The target is a bacterial lineage-specific thermal regulator protein.

Target sequence: MAKSPAPALLQGTLDLLILHALQRGSLHGYAIAQTIHLLSDEVLRVEEGSLYPALYRLELDGAIAATWGLSENNRKAKYYELTRHGRRVLAAQHDTWTRLSMAVGRVLANQP

Starting antibody Fv, with the heavy chain (HC) and light chain (LC) each numbered sequentially: VH: QITLKESGPTLVKPTQTLTLTCTFSGFPNELEAGVQSWIRQPPGKALEWLASIYWNDTKVYNPSLKSRLTVTKDTSKNQVVLTMTNMDPVDTATYYCARLDTAFFHYWGQGTLVTVSS VL: DIQMTQSPSSLSTSVGDRVTITCRASQDVSNRLAWYQQKPGKAPKLLIYDADSLESGVASRFSGSGSGTDFTFTISSLQPEDVATYFCQQAGYIPFTFGQGTKLEIK

Predicted structure:
């Protein structure tokens, strides 16, 4: 059987996943993408073209903060962490997702 | 609440290797989150950040000292260990362990003075 | 490495006075700056983070402002227990770097 393509992220869920990945502490951008990939049992793959614009938006919004440094390969890297505001945004988005996923599940379980 | 305590020798001869241990207490599994760091302060001088170790075992070192530093952690013992090789009298300082939270050092140990002399 | 320069290096004022200390970064660090208090023989204590955010449990007479390269720390009304050395720390870039400190005394 041919491999199924990786599912696309639902619109608006990337921010939730980034904030969730940062709950335990600071990570650089590549590690955030790896964390999402591993926690989804290797189903979700976040491309740089989606990841970094989301990180930029979250930083401007004050939900995450960054420190510039060098990676182990001597390349410029940002290390991101949740702010206090970011923890509140994460909680709100998680609640919204929970309500949405339950509502969708009820629609799919009921006859039209 | 988290508490931090440094332990190790207070006197080291030049060229010897310094090993310092920071023990965390307050909550179980303290090292499964956050960023733990080592910072030193020579007498009468500014603080100098040495190294940090992240919850995911990523290690970051002050570039000026990187060749002399190793930081490790043991989550089962709630300990972080700093090793600094080839000690010199200019390395005499109070050594602190600290925990980075929300980009800054919110928790500090009391520090341990390490003197390097013949 | 980002050099942090504080001014003044020492300051002697009276209880109740307004105290102002400045910190200059050699490069733009955005708002990623903290202020610490350190008493002799003690570890530093975080007072202000991200330039203007008050750490939990810290008295409201302490405040901070600034962005980029120029930052200001203020004690609105000096109290006797505020005798200490104060210093800034930038977190815009690794390595984290600290100011040399400002020693605050009461006349």
């Amino acid at each position: 059987m041919a491999k199924s393509p990786a599912p696309a992220l639902l619109q608006g869920t990337l921010d939730l996943l980034i904030l969730h990945a940062l709950q335990r502490g600071s990570l650089h951008g590549y590690a955030i993408a790896q964390t999402i990939h591993l926690l989804s049992d290797e189903v979700l793959r976040v491309e740089e073209g989606s990841l970094y614009p989301a990180l930029y938006r979250l930083e401007l919004d004050g939900a995450i903060a960054a420190t510039w440094g060098l990676s182990e390969n001597n390349r410029k890297a940002k290390y991101y962490e949740l702010t206090r505001h970011g923890r509140r945004v994460l909680a709100a988005q998680h609640d919204t997702w929970t309500r949405l996923s339950m509502a969708v599940g009820r629609v799919l379980a009921n006859q039209p | 609440q988290i508490t931090l305590k440094e332990s190790g020798p207070t006197l080291v001869k030049p060229t010897q290797t310094l090993t310092l241990t920071c023990t965390f207490s307050g909550f179980p599994n303290e090292l499964e989150a956050g960023v733990q760091s080592w910072i030193r302060q020579p007498p009468g001088k500014a603080l100098e950040w040495l190294a940090s170790i992240y919850w995911n075992d990523t290690k970051v070192y002050n570039p000026s000292l990187k060749s002399r530093l190793t930081v490790t952690k043991d989550t089962s013992k709630n300990q972080v260990v700093l090793t600094m090789t080839n000690m010199d009298p200019v390395d005499t300082a109070t050594y602190y362990c600290a925990r980075l939270d929300t980009a800054f050092f919110h928790y500090w140990g009391q520090g341990t003075l390490v003197t390097v002399s013949s | 490495d980002i050099q942090m320069t504080q001014s003044p290096s020492s300051l002697s004022t009276s209880v109740g006075d307004r105290v102002t200390i400045t910190c200059r970064a050699s490069q733009d660090v955005s708002n990623r700056l903290a202020w610490y208090q350190q008493k002799p023989g003690k570890a530093p204590k975080l007072l202000i983070y991200d330039a203007d955010s008050l750490e939990s449990g810290v008295a409201s007479r302490f405040s901070g402002s600034g962005s980029g390269t120029d930052f200001t720390f203020t004690i609105s009304s000096l109290q006797p227990e505020d005798v200490a050395t104060y210093f800034c720390q930038q977190a815009g870039y690794i390595p984290f770097t600290f100011g040399q400190g400002t020693k605050l005394e009461i006349k």

All structures and binding changes here are computed rather than measured, and reflect how a structure prediction model rates each mutant's interface.

## Mutant 1: HC T102R

HC T102, in CDR-H3, makes only glancing contact with target E81, L82 and T83. With arginine here, the mutant scores level with the parent sequence, and the mutation is not kept. HC R102 rests against target E81 and hydrogen bonds to it through the backbone, but also brings its positive charge near target R84. The added contact and the repulsion may cancel.

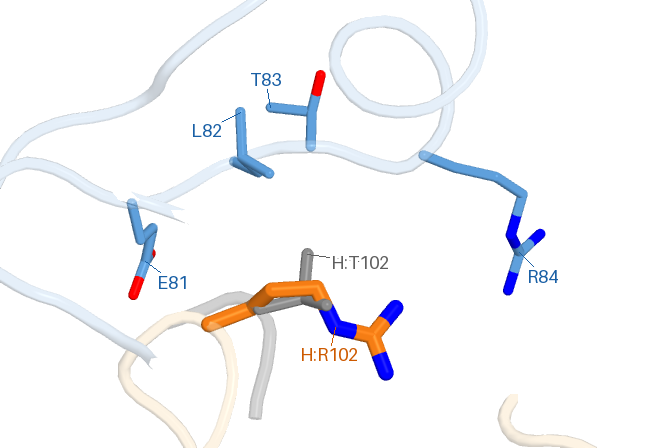
HC T102R, with the old side chain in gray, the new one in orange, and target E81, L82, T83 and R84 in blue. Each close-up shows one of several predicted models, with close polar atoms joined by dashes; some don't hold up in repeat predictions, and the text doesn't count them.

## Mutant 2: LC G92D

LC G92, in CDR-L3, shares a backbone-to-backbone hydrogen bond with target W68. Aspartate brings a large predicted loss, so glycine stays. The mutant cannot be placed reliably on the target. One possibility is that a carboxylate is costly to strip of water where the two backbones meet.

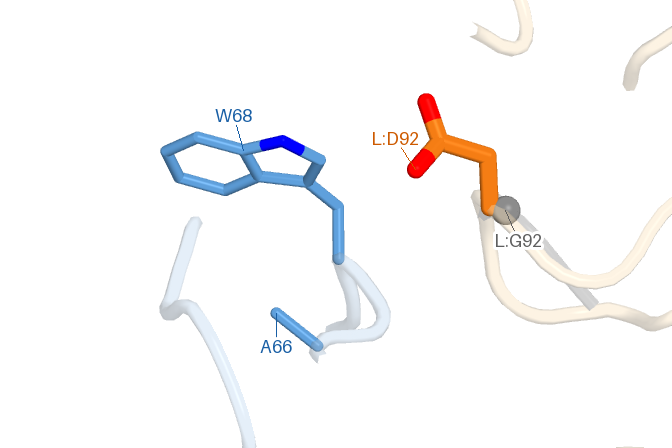
LC G92D beside target A66 and W68.

## Mutant 3: HC E32D

This mutation shortens an acidic CDR-H1 residue whose backbone hydrogen bonds to target R24. It is predicted to be tolerated, with no clear benefit, and is not carried forward. HC D32 makes the same bond, which probably depends little on side-chain length because it comes from the main chain.

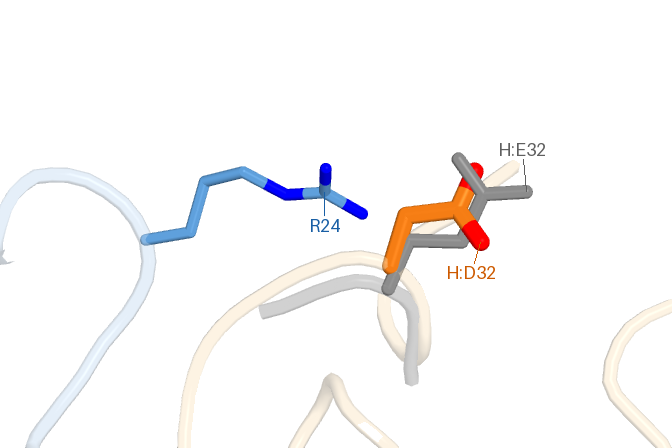
HC E32D with target R24.

## Mutant 4: HC V60F

HC V60, in CDR-H2, lies against Y79 on a target strand. The phenylalanine mutant is predicted to bind more tightly and becomes the parent sequence.

HC F60 still meets target Y79, but the binder shifts. HC Y54 gains packing and a hydrogen bond with target E81, and HC N56 settles against target R24. In exchange, HC A33 and G34 lose their contacts with target R24, and HC W55 leaves target L27. An aromatic ring plausibly covers the target tyrosine better than valine does, though the rearrangement may also contribute.

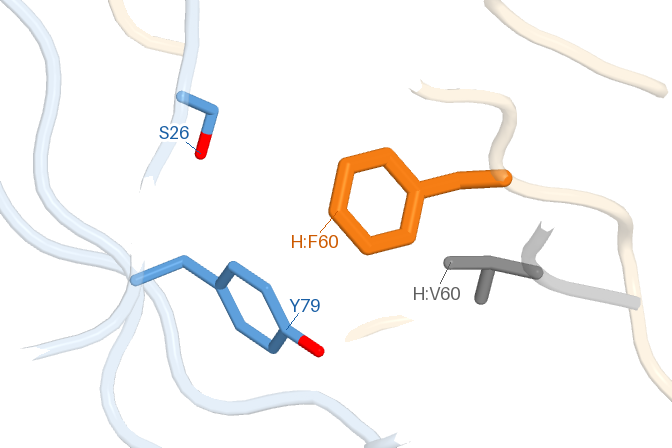
HC V60F near target S26 and Y79.

## Mutant 5: HC T102S

In the shifted pose, HC T102 touches target A65 and T83, and its backbone hydrogen bonds to target E81. Serine, one methyl group smaller, scores below the parent sequence and is dropped. HC S102 instead contacts target E81 and bonds to the backbone of target L82, while HC H106 gains a hydrogen bond to target R84. These contacts apparently do not make up for the threonine's fit.

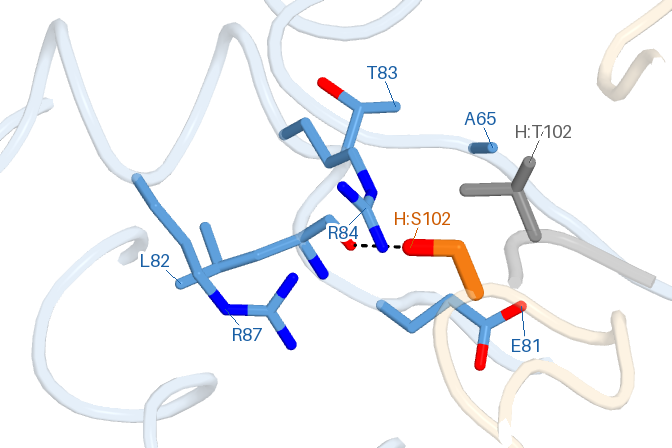
HC T102S among target A65, E81, L82, T83, R84 and R87.

## Mutant 6: HC N56Y

HC N56, in CDR-H2, lies along a target loop, touching R24 and G25 and hydrogen bonding to the backbone at R24 and S26. Tyrosine is predicted to be damaging, and asparagine is retained. HC Y56 keeps only the packing against target R24. HC H106 gains a bond to target R84, but LC F96 loses contact with target T67. The ring is probably too bulky to follow the loop as the small amide does.

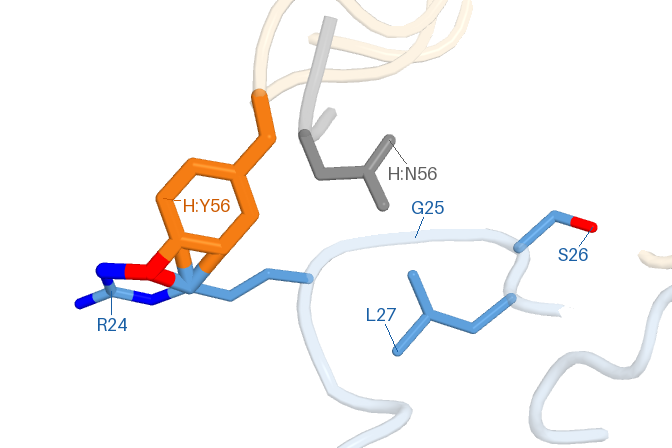
HC N56Y alongside target R24, G25, S26 and L27.

## Mutant 7: HC F60D

Aspartate replaces the CDR-H2 ring that rests on target Y79. The mutant scores far below the parent sequence and is set aside. No dependable binding pose emerges, but a short, charged side chain is likely a poor substitute for nonpolar packing against a tyrosine.

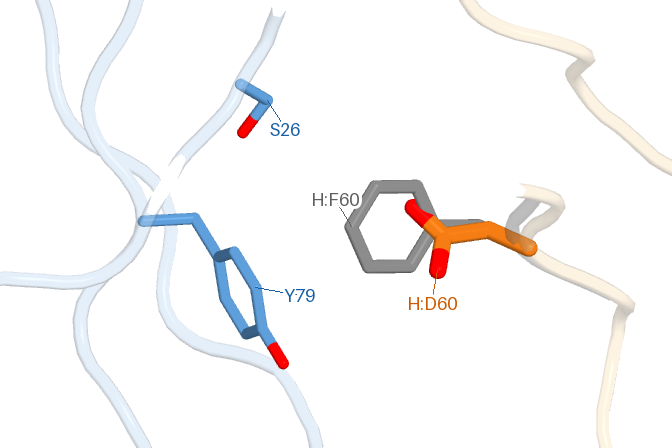
HC F60D laid onto the pose of the parent sequence, with target S26 and Y79.

## Mutant 8: HC F60G

Glycine removes the side chain with which HC F60 reaches target Y79. The predicted loss is large, and phenylalanine stays. The model does not settle on a complex. Lost packing is the simplest explanation, and extra backbone flexibility may add to it.

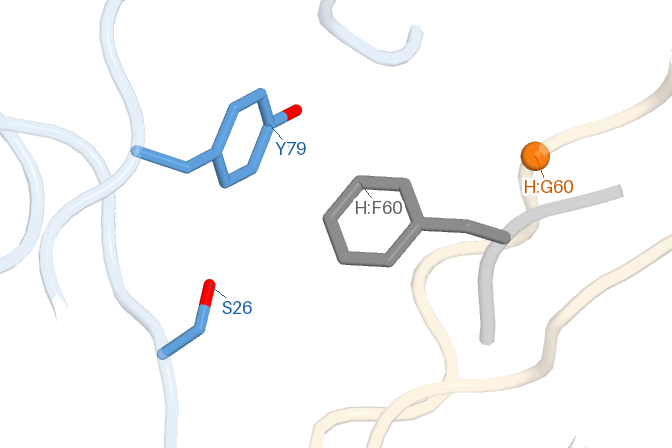
HC F60G with target S26 and Y79.

## Mutant 9: HC F60Y

Tyrosine keeps the ring that meets target Y79 and adds a hydroxyl at its tip. This mutant is predicted to bind much more weakly and is discarded. Its pose is too uncertain for contacts to explain the result. The site may lack either room or a hydrogen-bond partner for the hydroxyl.

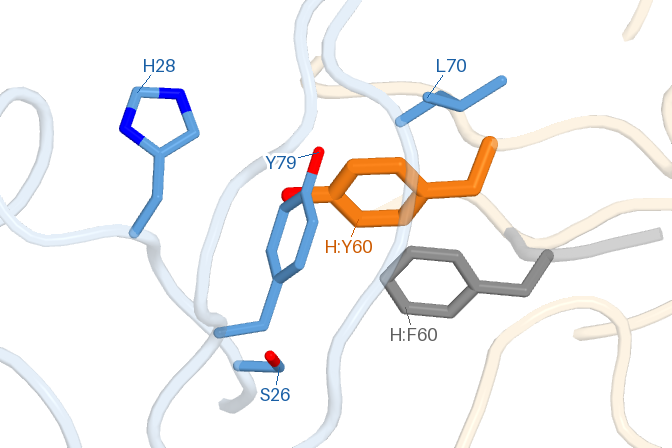
HC F60Y among target S26, H28, L70 and Y79.

## Mutant 10: HC T102I

HC T102 sits against target A65 and T83, with its backbone bonded to target E81. Isoleucine, similarly branched but larger and nonpolar, is predicted to be severely damaging, so the parent sequence stands. There is no trustworthy pose to inspect. Together with the serine result, this suggests that the position is sensitive to size and perhaps to polarity.

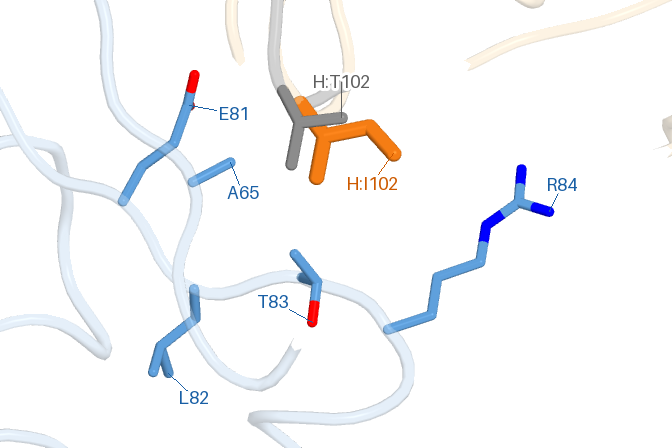
HC T102I near target A65, E81, L82, T83 and R84.

## Mutant 11: HC W55L

HC W55, in CDR-H2, leans on target R24. Leucine gives a large predicted gain and joins HC V60F in the parent sequence. HC L55 keeps the packing and adds a backbone-to-backbone hydrogen bond with target R24, so the smaller side chain may let the two loops approach more closely. HC H106 also bonds to target R84, but that bond appears in lower-scoring mutants too and is unlikely to explain the gain alone.

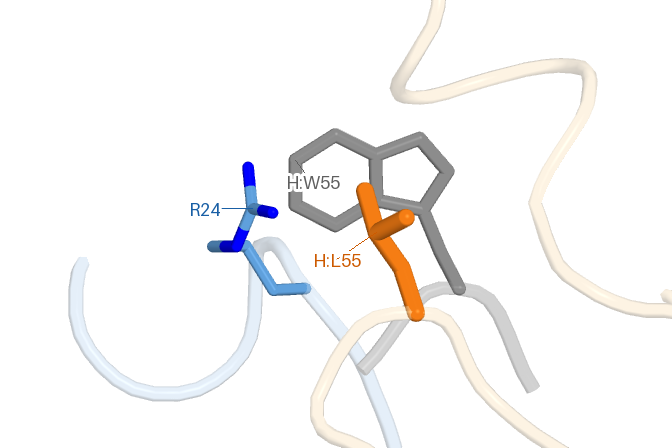
HC W55L beside target R24.

## Mutant 12: HC T102R

In the current parent sequence, HC T102 contacts target E81 and T83 and retains its backbone bond to E81. Arginine now scores far below threonine and is not adopted. HC R102 preserves that bond and the contact with target T83, but its packing against target E81 is gone, as is the bond from HC H106 to target R84. The same mutation is neutral in the starting sequence, which suggests that the rearranged interface has less room for a long, charged side chain.

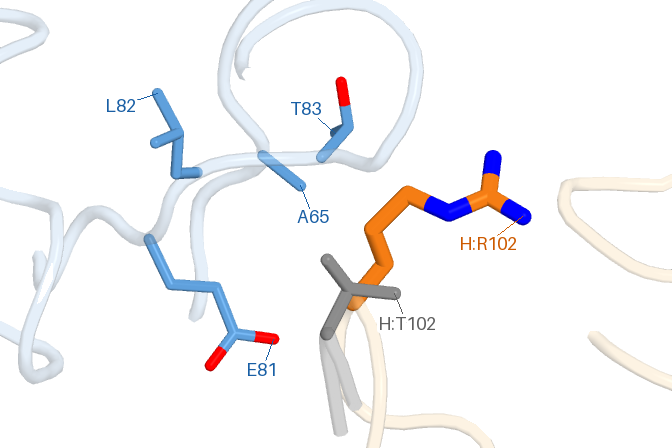
HC T102R with target A65, E81, L82 and T83.

## Mutant 13: LC A91Q

LC A91, in CDR-L3, hydrogen bonds through its backbone to target T67. The glutamine mutant is predicted to bind more weakly, so alanine remains. The local bond survives, but the salt bridge between HC D101 and target R87 disappears. The longer side chain may nudge the neighboring CDR-H3 loop out of position.

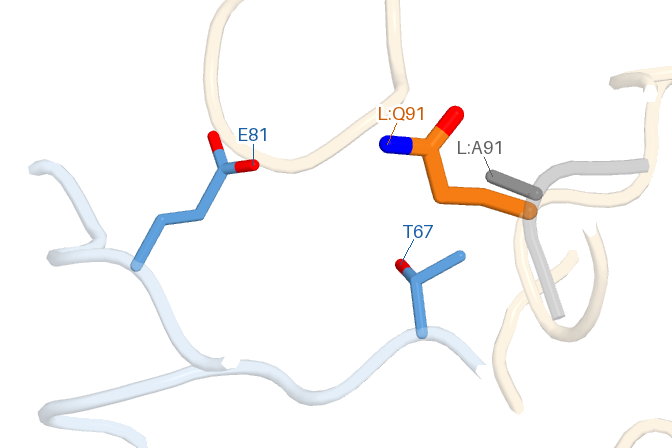
LC A91Q near target T67 and E81.

## Mutant 14: HC Y54R

HC Y54, in CDR-H2, spans target G25, S26 and E81 and hydrogen bonds to the glutamate. Changing it to arginine produces a large predicted loss, and the mutation is dropped. The binder's placement becomes uncertain. Although arginine could in principle pair with target E81, it probably cannot replace a rigid ring that fits against both loop and strand.

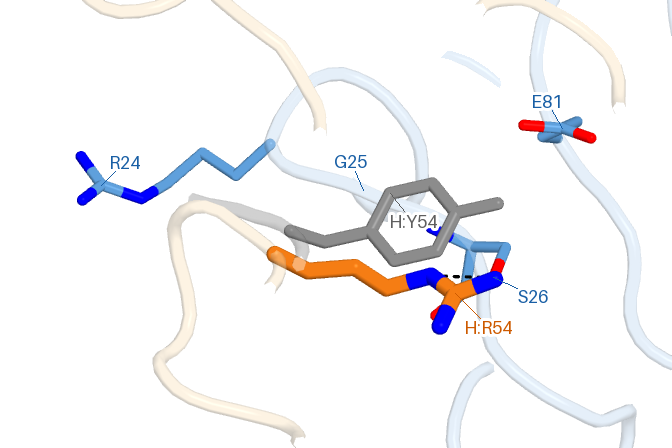
HC Y54R among target R24, G25, S26 and E81.

## Mutant 15: HC L55P

HC L55 holds target R24 through packing and a bond between their backbones. Proline scores below the parent sequence, and leucine is kept. HC P55 still touches target R24 and hydrogen bonds to it, but the backbone-to-backbone pairing is lost. Proline has no amide hydrogen and restricts the main chain, either of which could disturb that pairing.

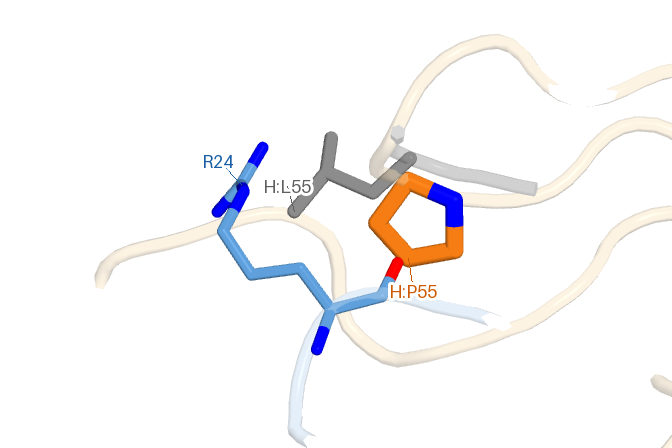
HC L55P with target R24.

## Mutant 16: LC G92Y

Tyrosine places a large ring at LC G92, whose backbone pairs with that of target W68. Predicted binding is essentially unchanged, and the parent sequence keeps glycine. LC Y92 preserves the bond and adds packing against target W68, while HC D101 comes near the like-charged target E81, possibly offsetting the benefit. Since a ring fits here, the loss with aspartate more likely reflects charge than size.

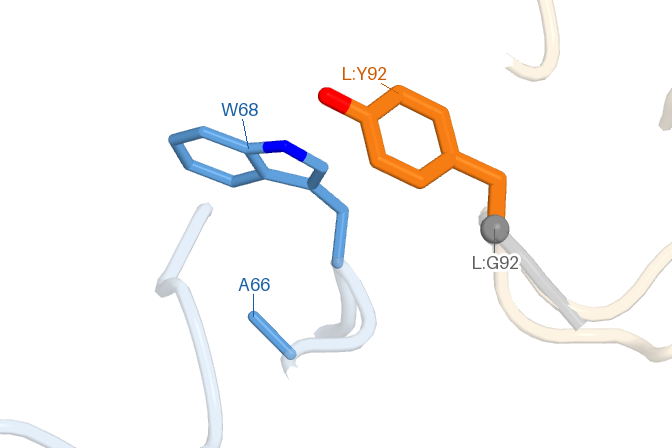
LC G92Y beside target A66 and W68.

## Mutant 17: LC Y93F

LC Y93, in CDR-L3, rests against target W68. Removing its hydroxyl is predicted to be tolerated but offers no clear advantage, so tyrosine stays. LC F93 makes the same contact, suggesting that the ring does the work here.

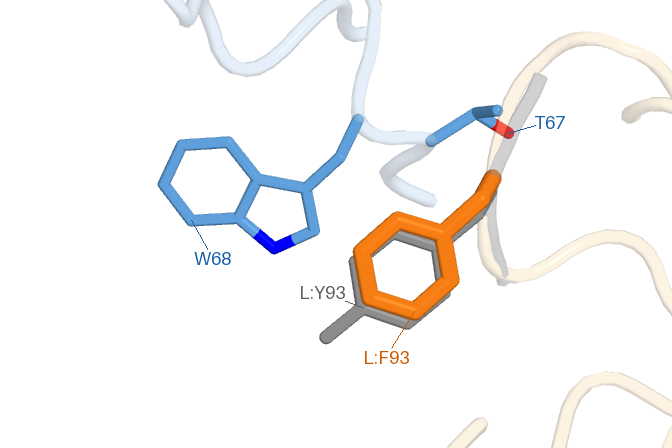
LC Y93F with target T67 and W68.

## Mutant 18: HC V35R

HC V35, in CDR-H1, has no consistent contact with the target. Arginine is predicted to be advantageous and is carried forward. HC R35 lies near target R87, and HC D101 near target E81, both like-charge pairings that do not explain a gain. Elsewhere, HC L31 now contacts target R24 and HC T58 contacts target S26. The benefit may therefore be indirect, coming from closer seating against that target loop.

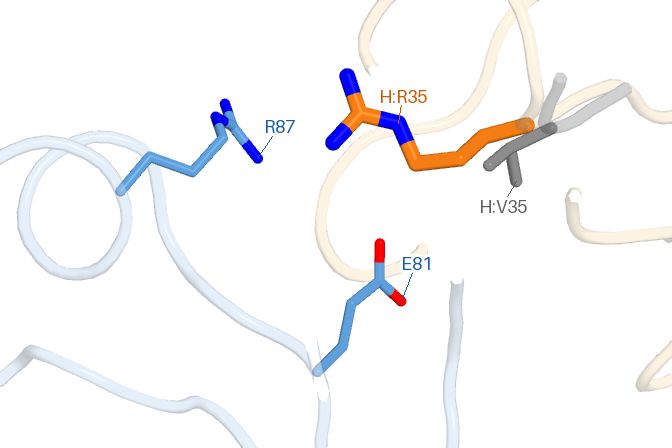
HC V35R near target E81 and R87.

## Final sequence and target preferences

The best design overall is HC V35R/W55L/V60F with an unchanged LC. Its modelled interface is confident, and it is predicted to bind much more tightly than the starting Fv.

Final sequence: VH: QITLKESGPTLVKPTQTLTLTCTFSGFPNELEAGRQSWIRQPPGKALEWLASIYLNDTKFYNPSLKSRLTVTKDTSKNQVVLTMTNMDPVDTATYYCARLDTAFFHYWGQGTLVTVSS VL: DIQMTQSPSSLSTSVGDRVTITCRASQDVSNRLAWYQQKPGKAPKLLIYDADSLESGVASRFSGSGSGTDFTFTISSLQPEDVATYFCQQAGYIPFTFGQGTKLEIK

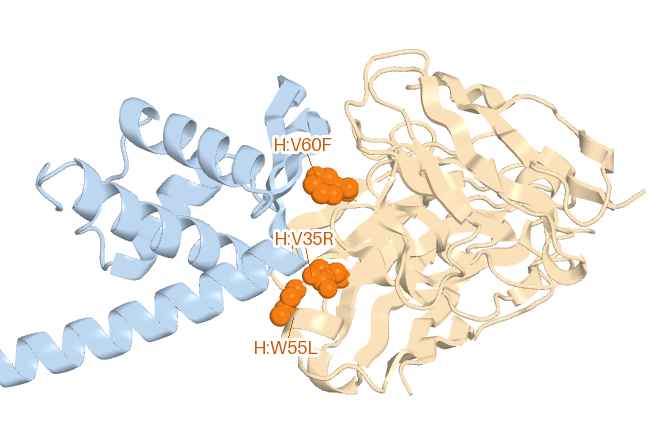
The whole final complex, with the target in pale blue, the binder in pale orange and the side chains of HC V35R/W55L/V60F as orange spheres.

The predictions favor a binder that follows the target's exposed backbone closely. Along the target loop from R24 to S26, they prefer leucine at HC 55 over tryptophan or proline, and asparagine at HC 56 over tyrosine. Both preferred residues pair with the backbone of target R24.

On the adjacent target strands, the preferences are narrow. HC 60 favors phenylalanine against target Y79: valine scores lower, and glycine, aspartate and even tyrosine far lower. Around target E81, the predictions favor tyrosine over arginine at HC 54 and, once the pose has shifted, threonine over serine, isoleucine or arginine at HC 102.

LC 91 to 94 grip target T67 and W68 through backbone hydrogen bonds, supported by nonpolar packing from LC Y93, I94 and F96. Here the predictions favor a small residue at LC 91, accept glycine or tyrosine but not aspartate at LC 92, and accept tyrosine or phenylalanine at LC 93.

In the final model, acidic residues meet the target's arginines, with HC E30 pairing with target R24, and HC E32 and D101 with target R87. Arginine at HC 35 is nonetheless favored near target R87, so a nearby like charge is best judged together with how the rest of the interface responds.